Mutations in a minibinder designed against a Chloroflexota radical SAM protein

The starting design was a 91-residue minibinder that lay across a radical SAM protein from Chloroflexota, touching it mostly through loops and two strands. The target sequence may represent just one domain of that protein.

Target: MKALILQRLRVQFSKTGPARFIGNLDLMRLWERAARRAGLALAYSEGFHPQPRMQLGAPLPLGYVGDAELLDLWLANPTEPAALLQTWNTVLPLGIAVQAVTEIVEREAALSAQVTSARFSVLPNCESAAPDLPKCVLALLEQKQILRINKRGKEYDLRPLVEELTATPAGWLEMQLAARPAATGRPEEVITAMGLDPCRPAIHRRYLILIDKASASG

Starting binder: MDDDNGGFANQQEDDDEYLLALRDPKTGKVDVYIADSDGSGAAAEKWTFDPADPRGAALVRAYRRNNLDAFLDELERIDPELGARARAIVR

Computed backbone of the complex, before any changes:
């Protein structure tokens, strides 16, 4: 059995407009099709049900705008990253655009294991009288603990997941939330904990924050 | 030496559950998470498998071979309930 030399690429892409409503499973299928339409040889897992070797930095909740999402993928036949940026942007559907393609030449941990936090900009769009957002922010940050119940009925503390929270004069909330596998904060939970109801927020995940390169060495 | 293969990340669109399997490069252990697909992983369930443990060694080898079917088989052998949950998420 010969060792296969694979090229590991990191794609930064935006997911906007109608693409906000493409779920993560469909997004992975979309990337698989985009690779095939670009003539690329994706690497696949072994077994009866081969899976393309691809990994999102973090799943993006349905309806969120993603400004700088990350995807790692492995190619069996190496390709020049600059050529891929142009090629992929000709085959991707409306609302998905490649911003950068970087070759990962050093040994690294899985992409999602490197993500620690995410930055968000959130417009609450509350239907009640305009809230005093700076006051709401202060009140939340002064709490020592914010107990929430997840969808499976398990209790957790939201407070340590809120790394930064500010309000802008234009009425936006700027949030930095933890985004580790077992420690992820949601903008909607923050809005609810601030006592803002009812709201139909516009949520933009601006970018993912990775651990330091020195800390990520294997 | 192999790159980390990116692990396994699977979900069904109509399901709130998200399966993630990641290897810690410092310890060689594989962590399995079941979390909400909407990113509310703060209370995600976590299981850890050690390649030095005879029970976990085959699972870690399946991970390193990037073989999801074998990985799920080993997971089910070690913990039938967890394996059944994981297989339901993948399908």
């Amino acid at each position: 059995m010969k060792a296969l030399i694979l090229q590991r690429l990191r794609v930064q892409f935006s997911k906007t407009g109608p693409a906000r409503f493409i779920g993560n499973l469909d997004l992975m299928r979309l990337w698989e099709r985009a690779a095939r339409r670009a003539g690329l040889a994706l690497a696949y897992s072994e077994g009866f049900h081969p899976q393309p070797r691809m990994q999102l930095g973090a799943p993006l909740p349905l309806g969120y705008v993603g400004d700088a999402e990350l995807l790692d993928l492995w190619l069996a036949n190496p390709t020049e990253p600059a050529a891929l940026l142009q090629t992929w942007n000709t085959v991707l559907p409306l609302g998905i655009a490649v911003q950068a393609v970087t070759e990962i030449v050093e040994r690294e941990a899985a992409l999602s294991a490197q993500v620690t936090s995410a930055r968000f900009s959130v417009l609450p769009n509350c239907e009640s009288a305009a809230p005093d957002l700076p006051k709401c922010v202060l009140a939340l940050l002064e709490q020592k603990q914010i107990l929430r119940i997840n969808k499976r009925g398990k209790e957790y503390d939201l407070r340590p997941l809120v790394e930064e929270l500010t309000a802008t004069p234009a009425g936006w909330l700027e949030m930095q939330l933890a985004a580790r596998p077992a420690a992820t904060g949601r903008p909607e939970e923050v809005i609810t904990a601030m006592g803002l109801d009812p709201c139909r927020p516009a949520i933009h995940r601006r970018y993912l924050i990775l651990i330091d390169k020195a800390s990520a060495s294997g | 030496m192999d790159d980390d293969n990116g692990g396994f990340a699977n979900q069904q669109e109509d399901d709130d559950e998200y399966l993630l399997a990641l290897r810690d490069p410092k310890t060689g252990k594989v962590d399995v998470y079941i979390a909400d697909s909407d990113g509310s992983g703060a209370a995600a369930e976590k299981w850890t498998f050690d390649p030095a443990d005879p029970r976990g060694a085959a699972l870690v080898r399946a991970y390193r071979r990037n073989n999801l079917d074998a990985f799920l088989d080993e997971l089910e052998r070690i913990d039938p309930e967890l394996g059944a949950r994981a297989r339901a998420i993948v399908r």

All structures and binding effects described here were computed, and none was measured in an experiment.

The binder's acidic E17, D36 and D38 formed salt bridges with a basic patch made of target K151, R152 and R186. Its strand residues L20, L22 and Y33 covered target S112, A113, P181 and A182. Near the binder's N terminus, D4 rested on target A109 and A110, while farther along the chain N66 and D69 hydrogen-bonded to the target loop from E46 to H49. Each trial mutated the best binder so far, called the baseline.

The first trial was D15E/G41N/N67D, all in loops. D15 had no stable partner, G41 grazed target P181 through T184, and N67 lay against target E46. Predicted binding was worse than for the starting design. The new side chains kept much the same contacts, and binder N5 reached target R53. D67 placed a negative charge near target E46, a possible cost that could not be separated from the other mutations.

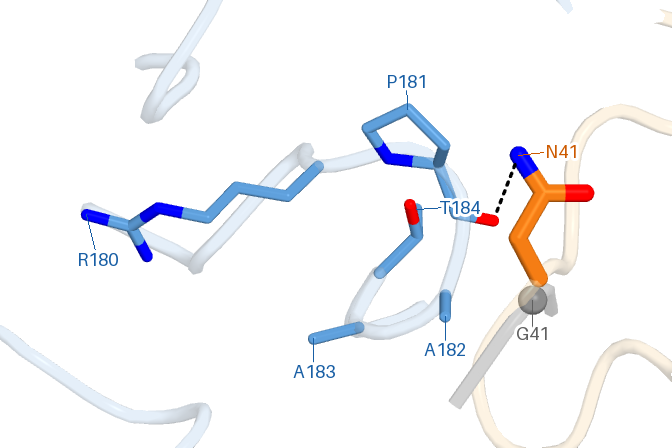
G41N beside target R180 through T184, with the old side chain in gray, the new one in orange and target residues in blue. Throughout, dashed lines are the polar contacts of just the one model drawn; a bond that most other predictions lack is treated as absent in the text.

Next came D3E/N66K/N67D. D3 brushed target R8, W74, R107 and E108, N66 sat against target S45 and R53, and both N66 and N67 touched target E46. The model suggested lower affinity than before. K66 kept a backbone hydrogen bond to target E46 but brought a positive charge close to target R53, which may have repelled it. Binder D4 and P25 also came away from target A109.

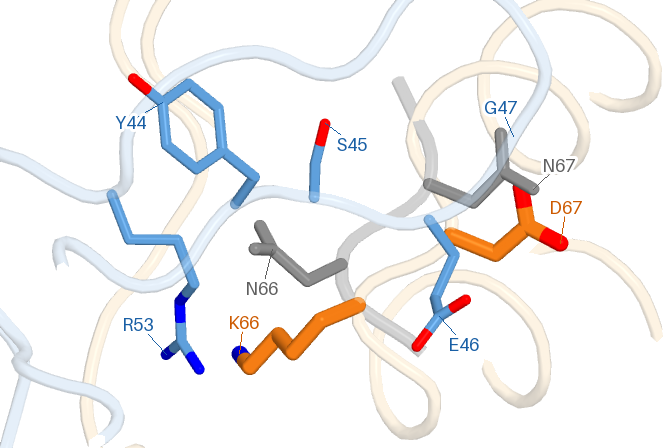
N66K and N67D with target Y44 through G47 and R53.

In Q11F/D15E/N67D, two earlier loop mutations were joined by one in the first strand, where Q11 only skimmed target N24 and L25. D15 was free of the target and N67 lay on its E46. This variant was expected to bind more tightly, and it became the baseline. F11 settled against target N24, L25, L56 and P59, while binder E13 met target L25 and binder L68 met target Q51. Since E15 and D67 found no new partners, a ring covering this largely nonpolar patch seemed the likeliest explanation, though Q11F was not tested alone.

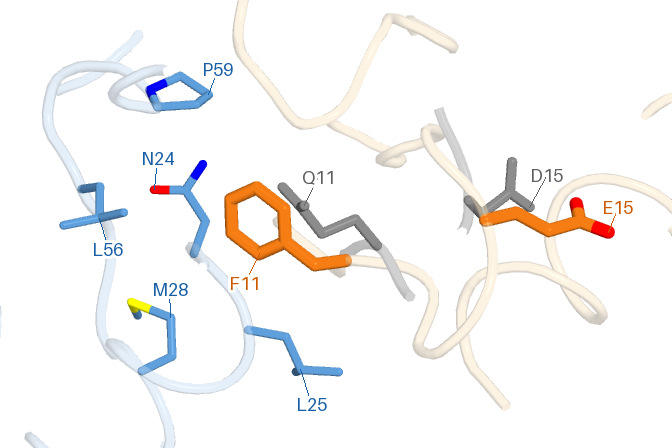
Q11F and D15E, shown with target N24, L25, M28, L56 and P59.

E13Q neutralized a loop residue that leaned on target L25 and formed a salt bridge with target R29. The variant lost predicted affinity. Q13 still touched L25, but the salt bridge was gone and binder F11 slipped off that same leucine. Glutamine is close to glutamate in size, so the charge was probably what mattered.

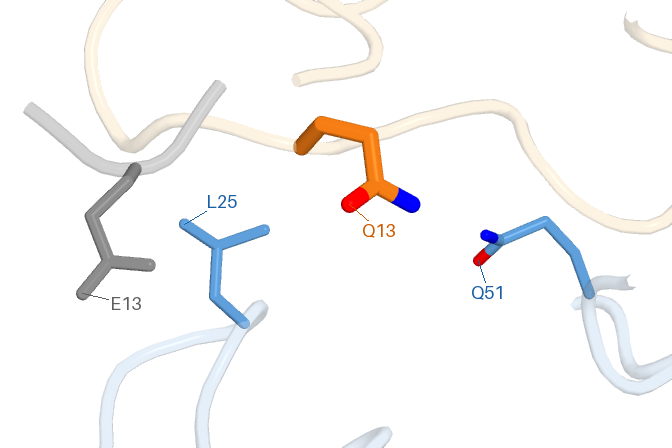
E13Q near target L25 and Q51, with the old binder overlaid on the new pose.

F11L/Q12F/A44D replaced the ring on the patch around target L25, a loop glutamine with no lasting contact, and a loop alanine resting on target A182. Against the baseline, computed binding was far worse. L11 reached only target N24 and M28, F12 grazed target Q51, and D44 left A182 for a salt bridge with target R152. Lost packing at binder positions 11 and 44 may have outweighed the new ion pair.

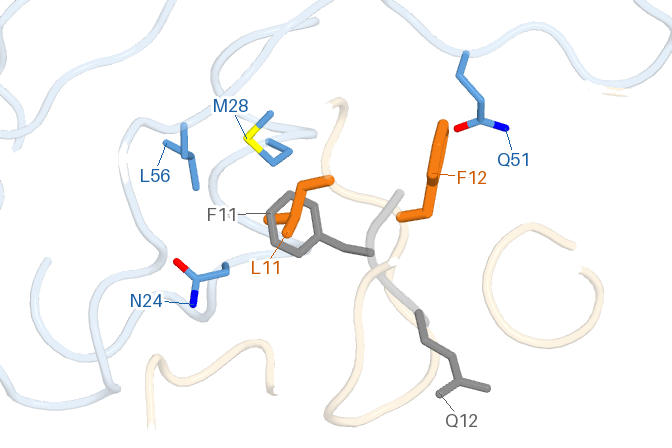
F11L and Q12F with target N24, M28, Q51 and L56, the old binder superposed on the new pose.

F11G/E45P/L68M removed the same ring entirely, put proline at a fourth-strand position with no regular partner, and changed the helix leucine touching target Q51. The model put affinity far below the baseline and could not place the binder reliably. There were thus no contacts to interpret, although losing the ring and disturbing strands with glycine and proline were both plausible causes.

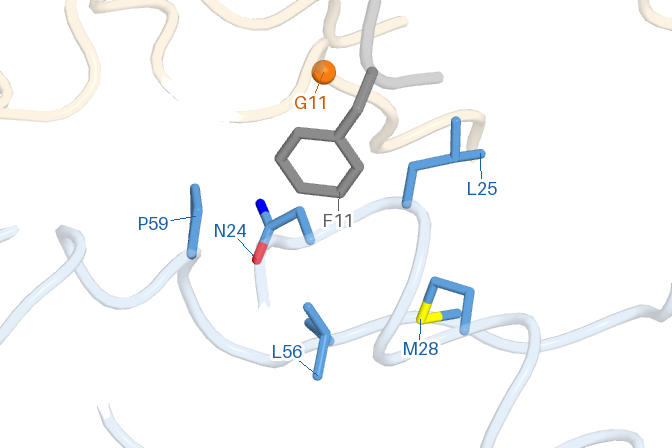
F11G with target N24, L25, M28, L56 and P59.

D67K reversed the charge of the loop residue lying against target E46. The variant was expected to bind much more weakly. K67 still lay against E46, and the contacts did not explain the loss. Simple charge pairing would have favored lysine here, so the nearest target residue was a poor guide.

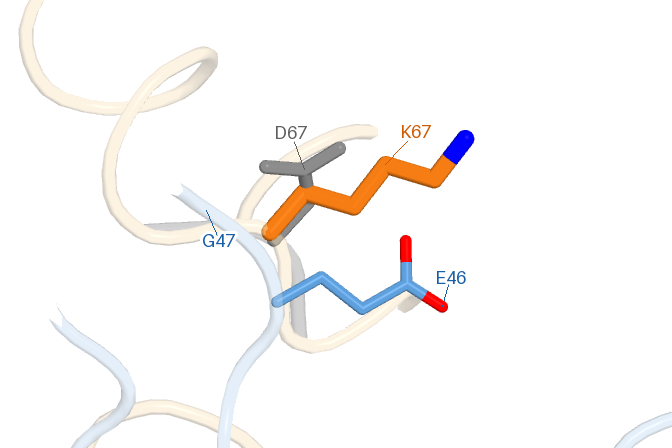
D67K beside target E46 and G47.

E13W/A44L/D67R changed three loop residues: E13 on target L25 and R29, A44 on target A182, and D67 on target E46. Predicted affinity fell sharply, and the pose shifted. R67 did form a salt bridge with E46, but W13 lost the bridge to R29 and hardly reached L25, and L44 moved to target R152. The binder's N-terminal loop traded packing for new backbone hydrogen bonds. The bulkier residues may have been hard to fit in the original pose.

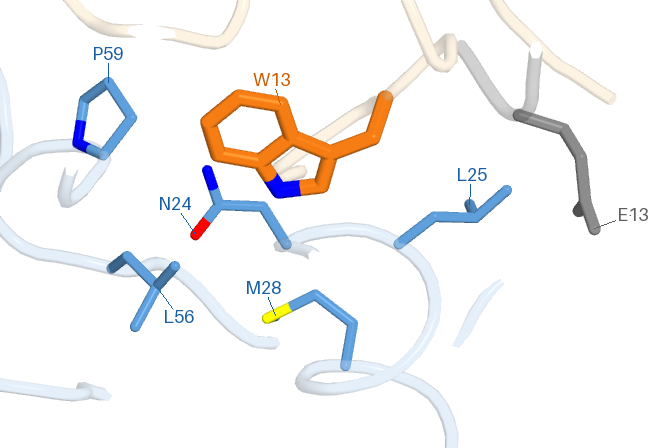
E13W with target N24, L25, M28, L56 and P59, the old binder overlaid on the new pose.

F11L/S37A/D67N altered the ring on the target's L25 patch, a loop serine glancing off target N24 and P59, and the aspartate on target E46. Modelled binding came out worse than the baseline. A37 and N67 kept their predecessors' contacts, whereas L11 had no stable hold on the target. This again suggested, without isolating it, that leucine could not span the surface phenylalanine covered.

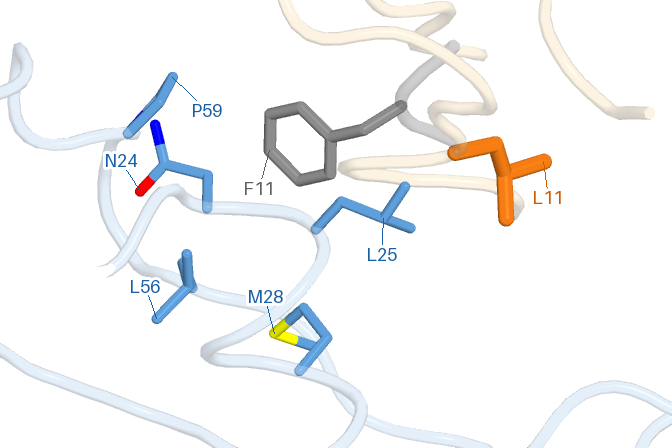
F11L with target N24, L25, M28, L56 and P59.

G39I added a branched side chain to a loop that lightly touched target P59, T184 and R186. The model suggested that this lowered affinity. I39 packed against target N150, K151 and R152, and binder S37 and S40 gained contacts, but D36 lost its packing on target K151 and A42 left target Y156. The loop may have needed glycine's flexibility more than the added contacts.

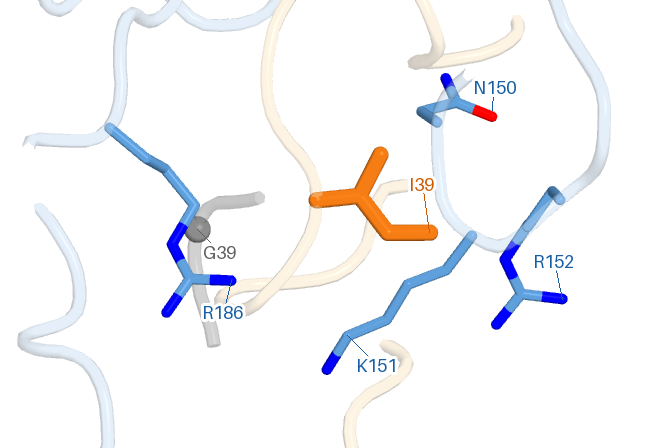
G39I among target N150, K151, R152 and R186, with the old binder superposed on the new pose.

L20G stripped the side chain from a second-strand residue seated on target S112 and P181. Much weaker binding was expected, and no dependable pose emerged. Glycine probably removed a nonpolar anchor, and it may also have loosened the strand.

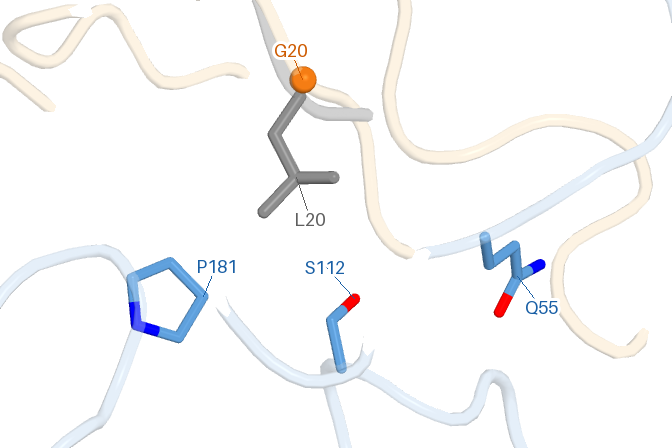
L20G with target Q55, S112 and P181.

A44L, now on its own, enlarged the alanine resting on target A182. The variant lost a great deal of predicted affinity. L44 lay on target R152 instead and made a backbone hydrogen bond to target K154. Binder G41 and E45 gained polar contacts, but F11 and E13 both left target L25. Like aspartate earlier, leucine gave up A182, suggesting that only a small side chain fitted there.

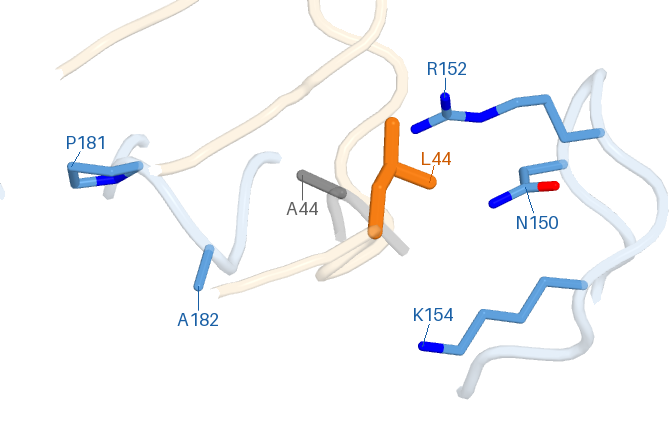
A44L with target N150, R152, K154, P181 and A182.

A9Q lengthened a first-strand residue that had no persistent contact with the target. Computed binding was better, and the mutation was carried into the baseline. Q9 packed against target Q55 and L56 and hydrogen-bonded to the L56 backbone and to target S112. Glutamine apparently had the reach to engage polar groups that alanine could not.

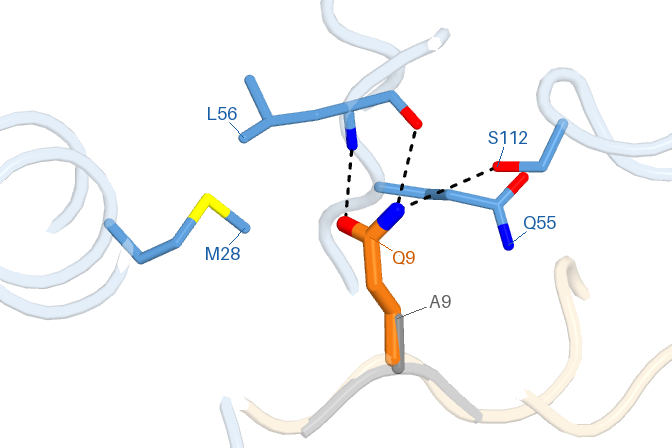
A9Q with target M28, Q55, L56 and S112.

E45D shortened an acidic fourth-strand residue that lacked a steady partner. The model left affinity about where it was, and the baseline kept E45. D45 formed salt bridges with target R152 and K154, and binder A43 gained a backbone hydrogen bond to target A182. Such ion pairs may only have repaid the cost of taking the charges out of water.

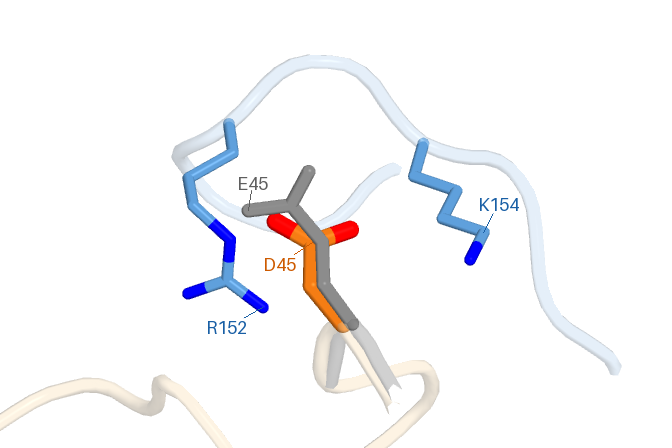
E45D with target R152 and K154.

In F11I/A43G/N66D, the original F11 covered target N24, L25, M28, L56 and P59, A43 touched target K154, and N66 hydrogen-bonded to target E46 and R53. The variant was expected to bind more weakly than the baseline. D66 gained a salt bridge with R53, but I11 retained only N24 and L25, and G43 merely brushed its neighbors on the target. Reduced packing was the likely cost.

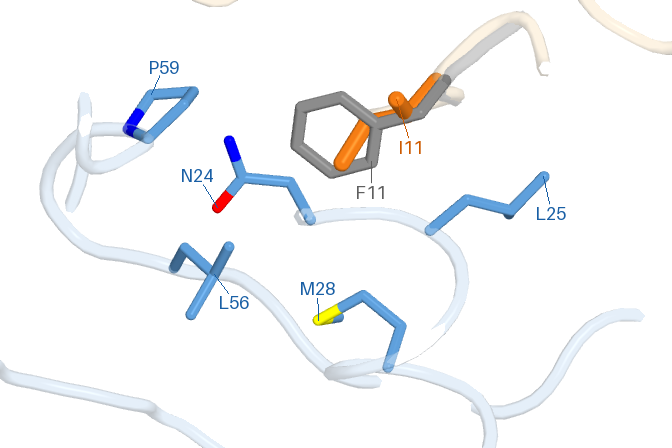
F11I with target N24, L25, M28, L56 and P59.

Q9A/G41D/A43P changed the glutamine bonded to target L56 and S112, the glycine skimming target P181 through T184, and the alanine on target K154. Predicted affinity dropped steeply. All three replacements made only faint contact, and binder L22 left target S112, although D36 gained a salt bridge with target K151. Losing the glutamine's hydrogen bonds and restricting the loop could both have contributed.

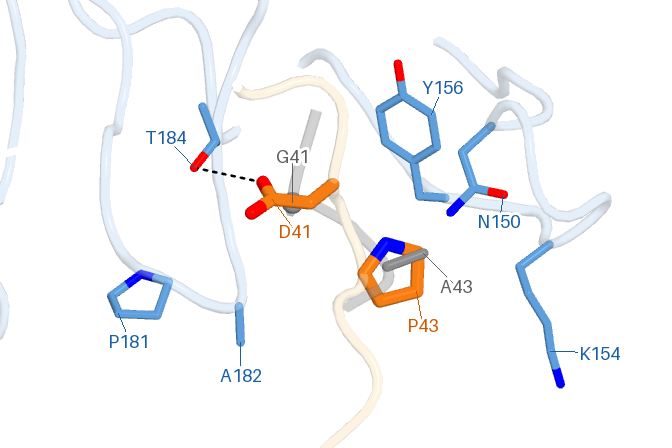
G41D and A43P with target N150, K154, Y156, P181, A182 and T184.

The best design overall carried A9Q/Q11F/D15E/N67D. It was predicted to bind far better than the start, with a confidently modelled interface.

Final binder: MDDDNGGFQNFQEDEDEYLLALRDPKTGKVDVYIADSDGSGAAAEKWTFDPADPRGAALVRAYRRNDLDAFLDELERIDPELGARARAIVR

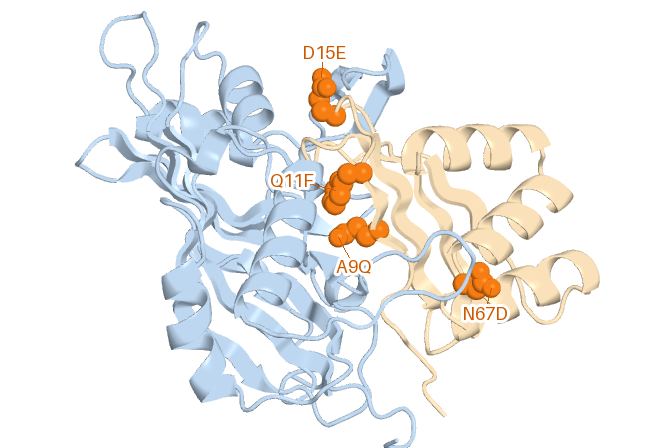
The whole final complex, with the target in pale blue, the binder in pale orange and side chains that differ from the start as orange spheres.

Taken together, the predictions favored a binder with phenylalanine at 11 over the patch around target L25 and L56, glutamine at 9 hydrogen-bonding to target L56 and S112, glutamate at 13 facing target R29, and leucine at 20 on target S112 and P181. They favored small loop residues, particularly glycine at 39 and alanine at 44. The best design also kept the acidic E17, D36 and D38 against the target's basic patch and D69 on target H49, though none of these was varied, and the separate worth of its E15 and D67 remained unclear. The changes to avoid were smaller side chains at 11 or 20, bulk at 39 or 44, and positive charge at 67. Extra salt bridges were not enough to raise predicted affinity, and they did not rescue variants that gave up existing packing.